# Nanobody substitutions against rebeccamycin O-methyltransferase

The target is rebeccamycin O-methyltransferase from Negativicutes.

Target sequence: MERREIVHNAYAVVGQLSKGYDGMMKNESLLGRLANRFFWQLRGPRYESFVRQAFQGLPEDFSGTLLEVPVGTGVLSLPHYQKMKAAKIVCLDYSEQMLAQAMASPAARGLHHVAFVRGDVGKLQYCDGSFDCVLSLNGLHAFPNKMAAFRETYRVLKKGGTFTGCCYIKGQKRITDLFVRAFCVPMGFFTPPFDTAESLEERLRSMYREVKVTRTGAFAGFVCRK

Starting nanobody, numbered sequentially rather than by an antibody scheme: EVQLVESGGGVVQPGGSLRLSCAASGFDQGPSNDYWYRQAAGIERELIAAIMTSGGKIYVDSVKGRFTISRDNSENTMYLQMNSLRAEDTGLYYCARQGNPQLIDFPGDLRIWGQGTLVTVSS

Predicted complex (target, then binder):
């Protein structure tokens, strides 16, 4: 079975357990709170400021086109999109189960300016320069073909457009790195190889004109301009 | 280029059933995500059910177990079977098709809308 298929099959199963996944990312379930507290150290103001940084270029009056990949269940992004009524937003994920849960979520019910699309970030169905902004929250460490993901997100972004988001980086927290290798990779949530903060920044600077990479625990936030 | 026409609305007693149809006509881009929205007086249209390109079905909690969405691709028609209707189900029902996201330079909504069909649940 190809690694891509293993990752996608695992996400199909996770789609059935999406509340646990959302709780882990938002600290809402007991198990999710314990995992986040212990391994990713993403609690309170640090986590919130990290997510706020990703949305800095996406104010409520943003009127451009936005691709989010992957949207997952949309727990981090859809509430923000409710306020961005002038934007045109494409929410993309390979997992139909994740998309179904995003579409059914209360945050999505009035979002007429959002399209939900099944797709593969390694081979996007959009032309070069289609989007003003590409957002990727916690997706880059999971994609089976990371080189294709970086290339495709760059390709579909307009000149002068912004690539923003966050992802896991290795080499920051030894216990988190062990948890990733021992559980997240076998479960299909994370896909090696992983960047360090330094290699992520080097990769992004080789592609984008302006790059800002920040670190919080075992995660990096990034804002890049094409 | 694609037009959606709803039908099947009407007046029904509480506990009754209705079947709504949404026929698509004109040139379209093939299978898409299709939606049913409901608009009660004084409120914005809100999603109640959807069917994805794959055939996967989504329902909001207020209609789950009572409403069934389906689609006949050969007839280019989507349906909403509504059972156990309640007074709060009264409203204008719209079908919608997800617009072509590959034409993201377009103004307006990412939905192609029908004109709506009225459902009234009253005794």

Every structure and effect reported here comes from computed predictions of the interface, not from measurement.

## 1. M52L

Q: Would you expect M52L, in CDR2, to loosen this binder's hold on the target?

A: Yes, the predicted hold loosens greatly. Binder M52 rests against E96 and M103 on a target helix, whereas the leucine variant cannot be placed reliably on the target. Leucine is also hydrophobic, so its branched shape may be the problem. The starting sequence remains the working design.

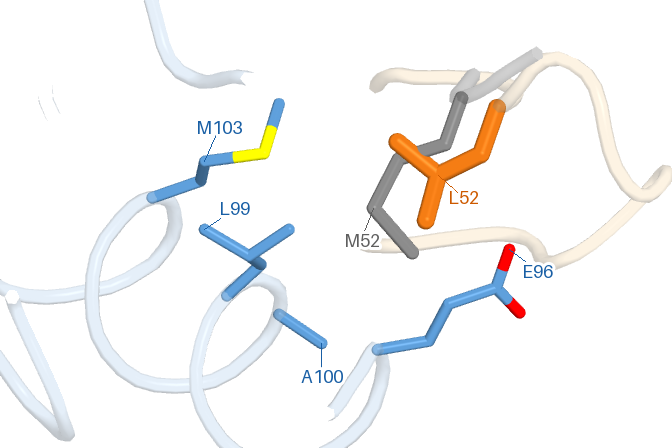
M52L is shown with target E96, L99, A100 and M103, with the old side chain gray, the new one orange and target residues blue. In every panel, a dashed line is a polar contact in that particular model; the text goes by what most predictions agree on, which may be fewer bonds.

## 2. R111Y

Q: Is R111Y, in CDR3, a neutral change as far as binding goes?

A: No, it's predicted to be detrimental. Binder R111 hydrogen-bonds to the backbone of target L111 and V114 and lies against target H112. Tyrosine instead meets target A115 and bonds to the backbone of target F116, while binder N33 loses its own bond to that backbone. The rearranged contacts apparently fail to replace the old ones, and arginine stays.

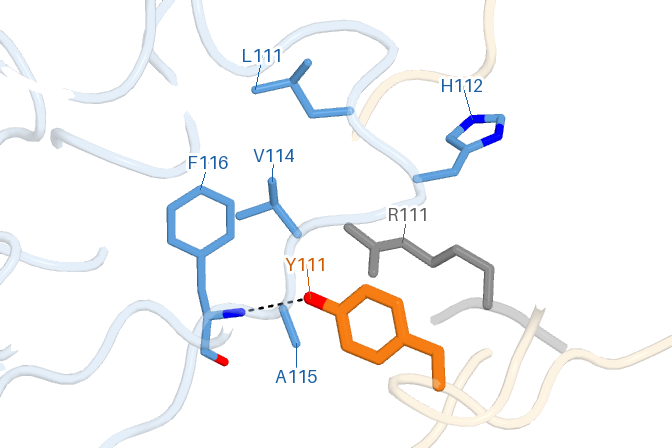
R111Y is shown with target L111, H112, V114, A115 and F116.

## 3. D109N

Q: How does the D109N variant, altered in CDR3, fare against the target compared with the working design?

A: It is predicted to fare far worse and is dropped. Binder D109 only grazes target H112, and asparagine makes no lasting contact. Binder L110 loses its backbone bond to target H112, although binder E46 gains a salt bridge to target R109. Asparagine is close to aspartate in size, so the negative charge may help hold CDR3 in position.

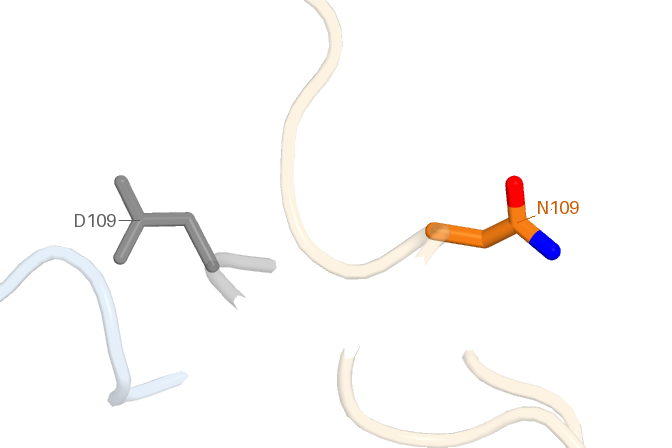
D109N is shown with the old binder laid onto the new pose and no target residue near enough to draw.

## 4. D109L

Q: Would you expect D109L to loosen the binder's hold?

A: Yes, the modelled hold is much looser. With a hydrophobic leucine replacing the aspartate that brushes target H112, no dependable binding arrangement emerges. This fits a role for the carboxylate in organizing the loop, though there are no new contacts to confirm it. D109 stays.

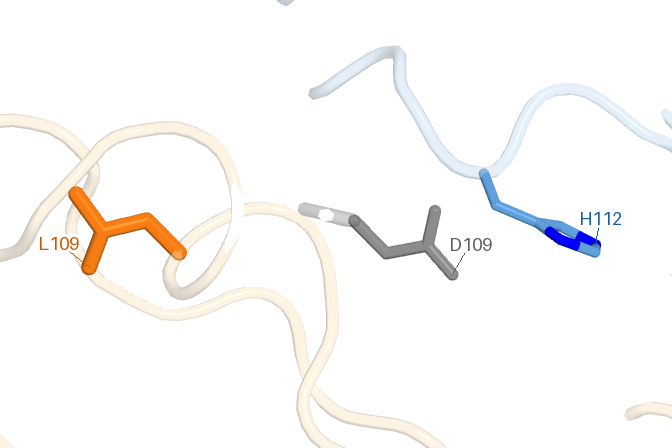
The D109L variant is laid onto the earlier design's pose, beside target H112.

## 5. R111Q

Q: Is R111Q neutral for binding?

A: No, it's predicted to be highly detrimental and is set aside. Arginine bonds to the backbone of target L111 and V114, but the glutamine variant finds no clear position on the target. Glutamine can donate hydrogen bonds too, yet it probably lacks the reach and positive charge that suit this site.

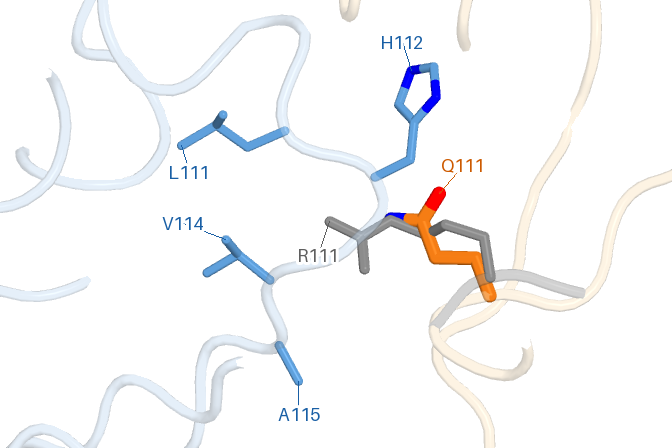
The R111Q variant is laid onto the earlier design's pose, with target L111, H112, V114 and A115.

## 6. R111T

Q: How does R111T fare compared with the working design?

A: It fares far worse in the prediction. The placement of the binder is again too uncertain to assign contacts. Threonine is short and branches next to the main chain, so it is unlikely to reach the target backbone or cover target H112 as arginine does. R111 is retained.

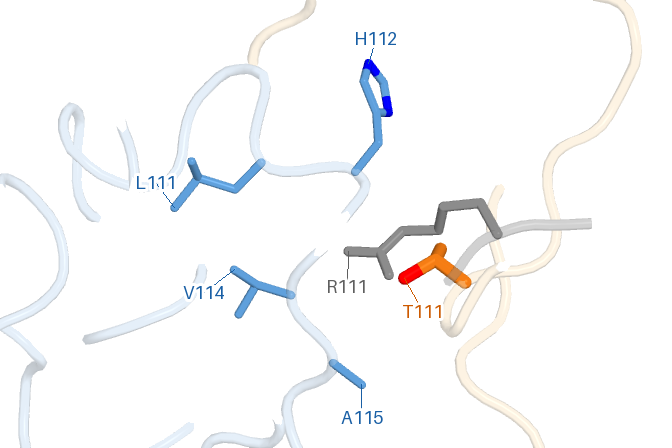
R111T is shown with target L111, H112, V114 and A115.

## 7. Q102L

Q: Would you expect Q102L, in CDR3, to loosen the hold on the target?

A: No, the predicted hold is about the same. Binder Q102 bonds to the backbone of target Q125 and leans on target Y126. Leucine gives up the bond but keeps the contact with the tyrosine, which suggests that this bond adds little. The working design keeps glutamine.

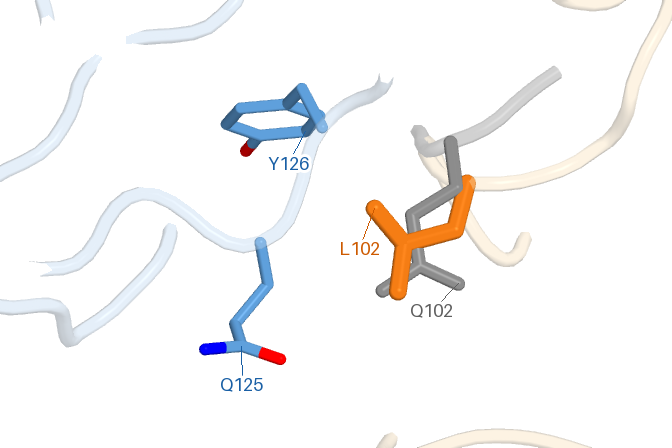
Q102L is shown with target Q125 and Y126.

## 8. F106L

Q: Is F106L, in CDR3, a neutral substitution?

A: No, it's predicted to be beneficial. Both residues bond to target K88 through their own backbone, which needs no aromatic ring. Elsewhere, binder Q102 now packs against target Q125, and binder L110 against target K88. The smaller side chain may let the loop settle closer. F106L joins the working design.

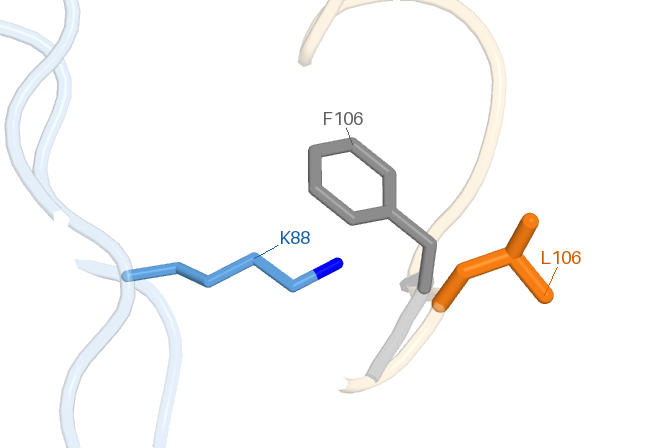
F106L is shown with target K88.

## 9. D109Y

Q: Could you describe how D109Y fares against the working design?

A: It is expected to fare far worse, so aspartate stays. Binder D109 skims target H112 and H113, while tyrosine finds no stable partner. Its neighbours suffer: binder L106 loses its bond to target K88, and binder R111 loses its bond to target L111 and its packing against target H112. Aspartate again appears to support the surrounding loop.

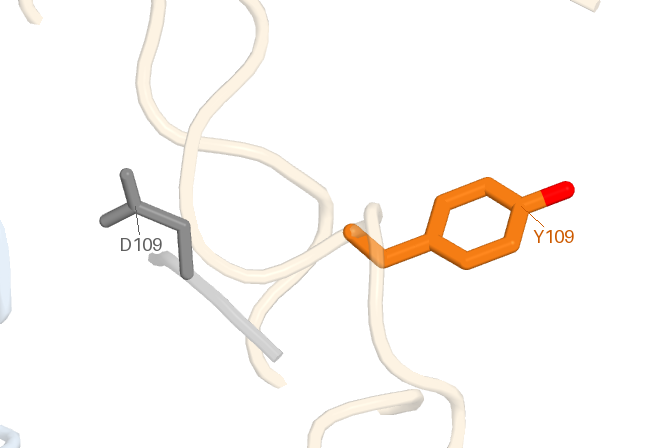
D109Y is shown with the old binder laid onto the new pose and no target residue within drawing range.

## 10. T53P

Q: Would you expect T53P, in CDR2, to loosen the binder's hold?

A: No, it tightens the predicted hold. Neither threonine nor proline makes steady contact with the target, but binder Q98 gains packing against target F116, and the backbone of binder I104 gains a bond to target K88. Proline restricts the backbone and may favor a useful CDR2 shape, though no direct contact explains the gain. T53P is carried forward.

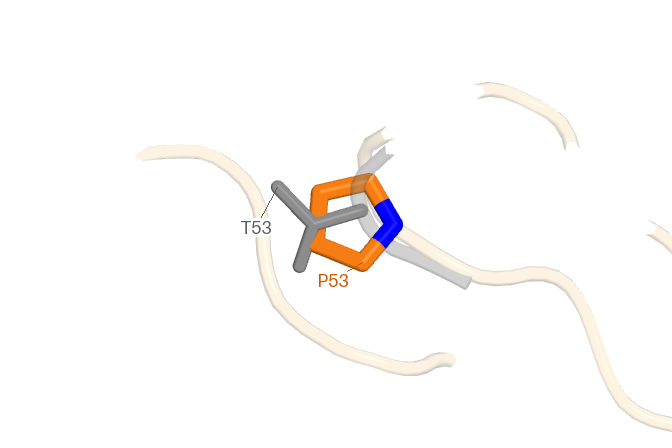
T53P is shown with no target residue close enough to draw.

## 11. L110F

Q: Is L110F, in CDR3, neutral as far as binding goes?

A: Yes, it's predicted to be roughly neutral. Binder L110 lies against target K88, H113, V114 and A115 and shares a backbone bond with target H112. Phenylalanine preserves all of this and reaches target V90, but binder P101 loses its contact with that valine, among other exchanges. The gains and losses seem to cancel, and leucine stays.

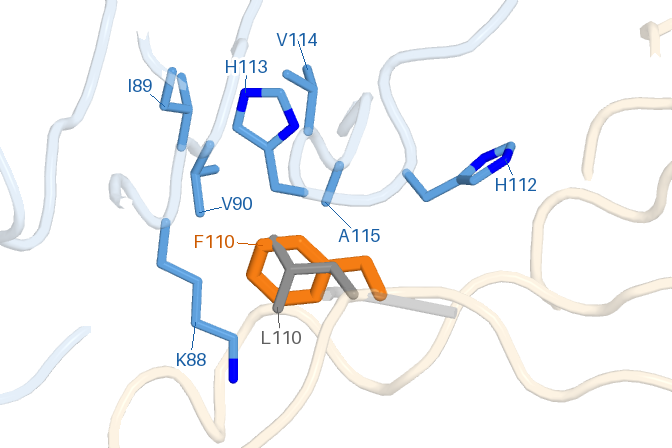
L110F is shown with target K88, I89, V90, H112, H113, V114 and A115.

## 12. Q98L

Q: How does Q98L, in CDR3, fare compared with the working design?

A: It is predicted to fare worse and is not kept. Binder Q98 sits against target A115 and F116 and hydrogen-bonds to the latter's backbone. Leucine's side chain cannot make that bond and touches target V117 instead. The binder shifts, and its Y37 loses contact with target H112, so the glutamine probably helps align it along this target strand.

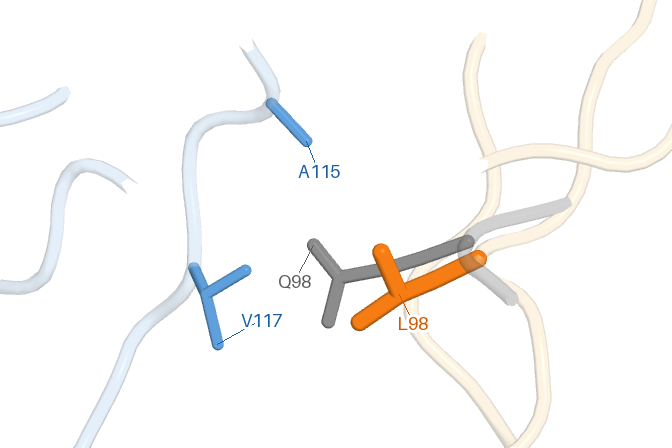
Q98L is shown with target A115 and V117, with the old binder laid onto the new pose.

## 13. M52I

Q: Would you expect M52I to loosen the hold?

A: Yes, the computed hold loosens sharply. In the working design, M52 touches target A100 and M103, while isoleucine touches target E96 and M103. Binder P101 and L110 lose packing against target V90 and K88, respectively. These modest changes hardly explain so large a drop, but as with leucine, a branched chain may fit less well than flexible methionine. M52 stays.

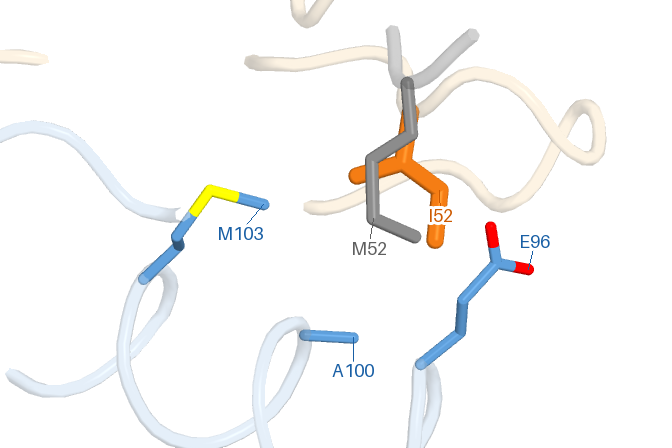
M52I is shown with target E96, A100 and M103.

## 14. I58S

Q: Is I58S, in CDR2, a neutral change for binding?

A: No, the prediction is that it's beneficial. Binder I58 rests on target A100, M103 and A104. Serine still packs against the first two and adds hydrogen bonds to the backbone of both alanines. Binder L47 and A50 also come against target M103, and binder E46 against target R109. A small polar residue seems to let the helix approach more closely. I58S enters the working design.

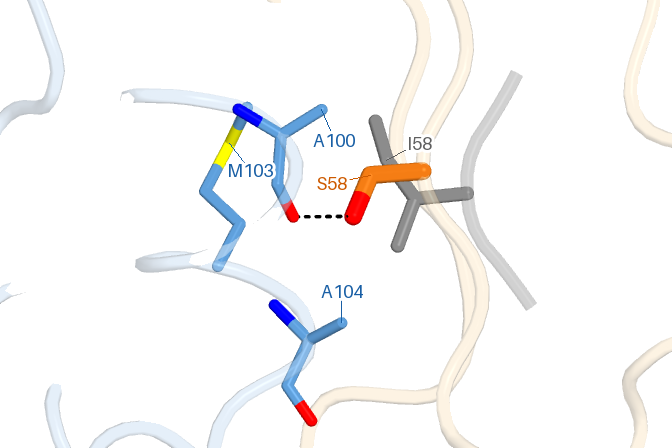
I58S is shown with target A100, M103 and A104.

## 15. L110I

Q: Briefly, how does L110I fare compared with the working design?

A: It fares worse in the prediction. Isoleucine keeps the backbone bond to target H112 and the packing against target H113 and A115, but loses leucine's contacts with target K88 and V114. Branching nearer the main chain probably leaves it covering less of this patch. L110 is retained.

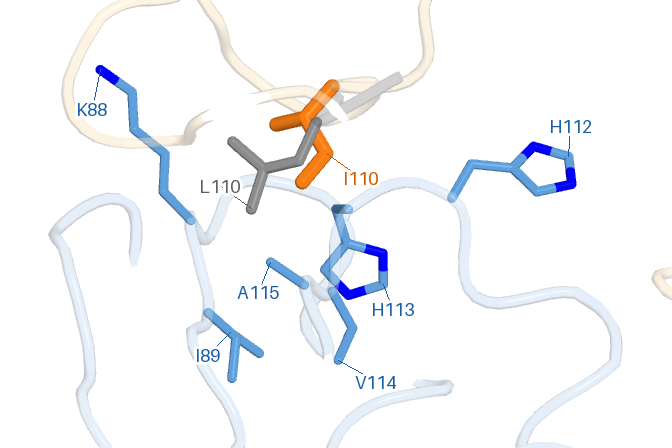
L110I is shown with target K88, I89, H112, H113, V114 and A115.

## 16. Q102E

Q: Would you expect Q102E to loosen this binder's hold?

A: No, the predicted hold is essentially unchanged. In the working design, Q102 leans on target Y126 and bonds to target S130, whereas glutamate only brushes the tyrosine. As with leucine, losing a hydrogen bond here appears to cost little. The substitution is not adopted.

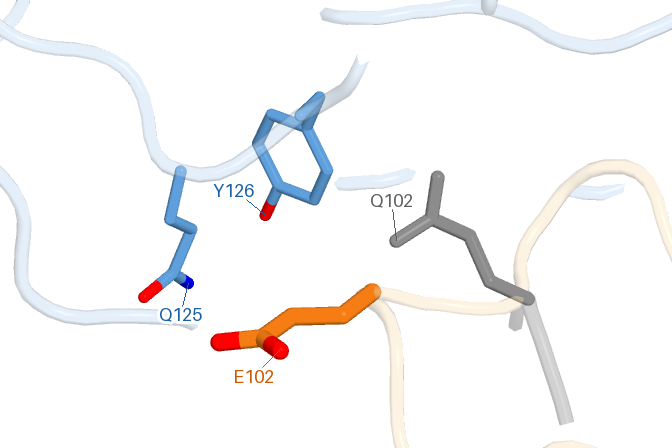
Q102E is shown with target Q125 and Y126, with the old binder laid onto the new pose.

## The final design

The best design overall is T53P/I58S/F106L, which is predicted to bind far better than the starting nanobody.

Final sequence: EVQLVESGGGVVQPGGSLRLSCAASGFDQGPSNDYWYRQAAGIERELIAAIMPSGGKSYVDSVKGRFTISRDNSENTMYLQMNSLRAEDTGLYYCARQGNPQLIDLPGDLRIWGQGTLVTVSS

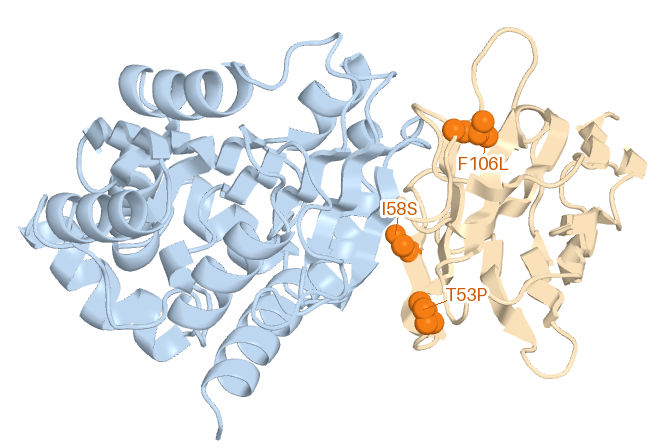
The whole final complex is shown with the target pale blue, the binder pale orange and the T53P/I58S/F106L side chains as orange spheres.

## What this target wants from a binder

The predictions favor a binder that hydrogen-bonds to the target's backbone along the loop and strand from L111 to F116. Binder R111, Q98 and N33 and the backbone of binder L110 supply these bonds. Long, positive arginine is preferred at binder position 111 over tyrosine, glutamine or threonine, and polar glutamine at 98 over leucine. Position 110 suits a hydrophobic side chain with enough reach, with leucine and phenylalanine both doing better than isoleucine.

Against the target helix around M103, the predictions favor unbranched methionine at binder position 52 and a small, hydrogen-bonding serine at 58. Leucine and isoleucine are best avoided at 52, however conservative they look.

Side chains with little direct contact matter too, probably through loop shape. The predictions favor proline at binder position 53, leucine over phenylalanine at 106, and aspartate at 109, where asparagine, leucine and tyrosine are all very costly. Binder position 102, although it touches the target, accepts glutamine, leucine or glutamate with little change in predicted binding.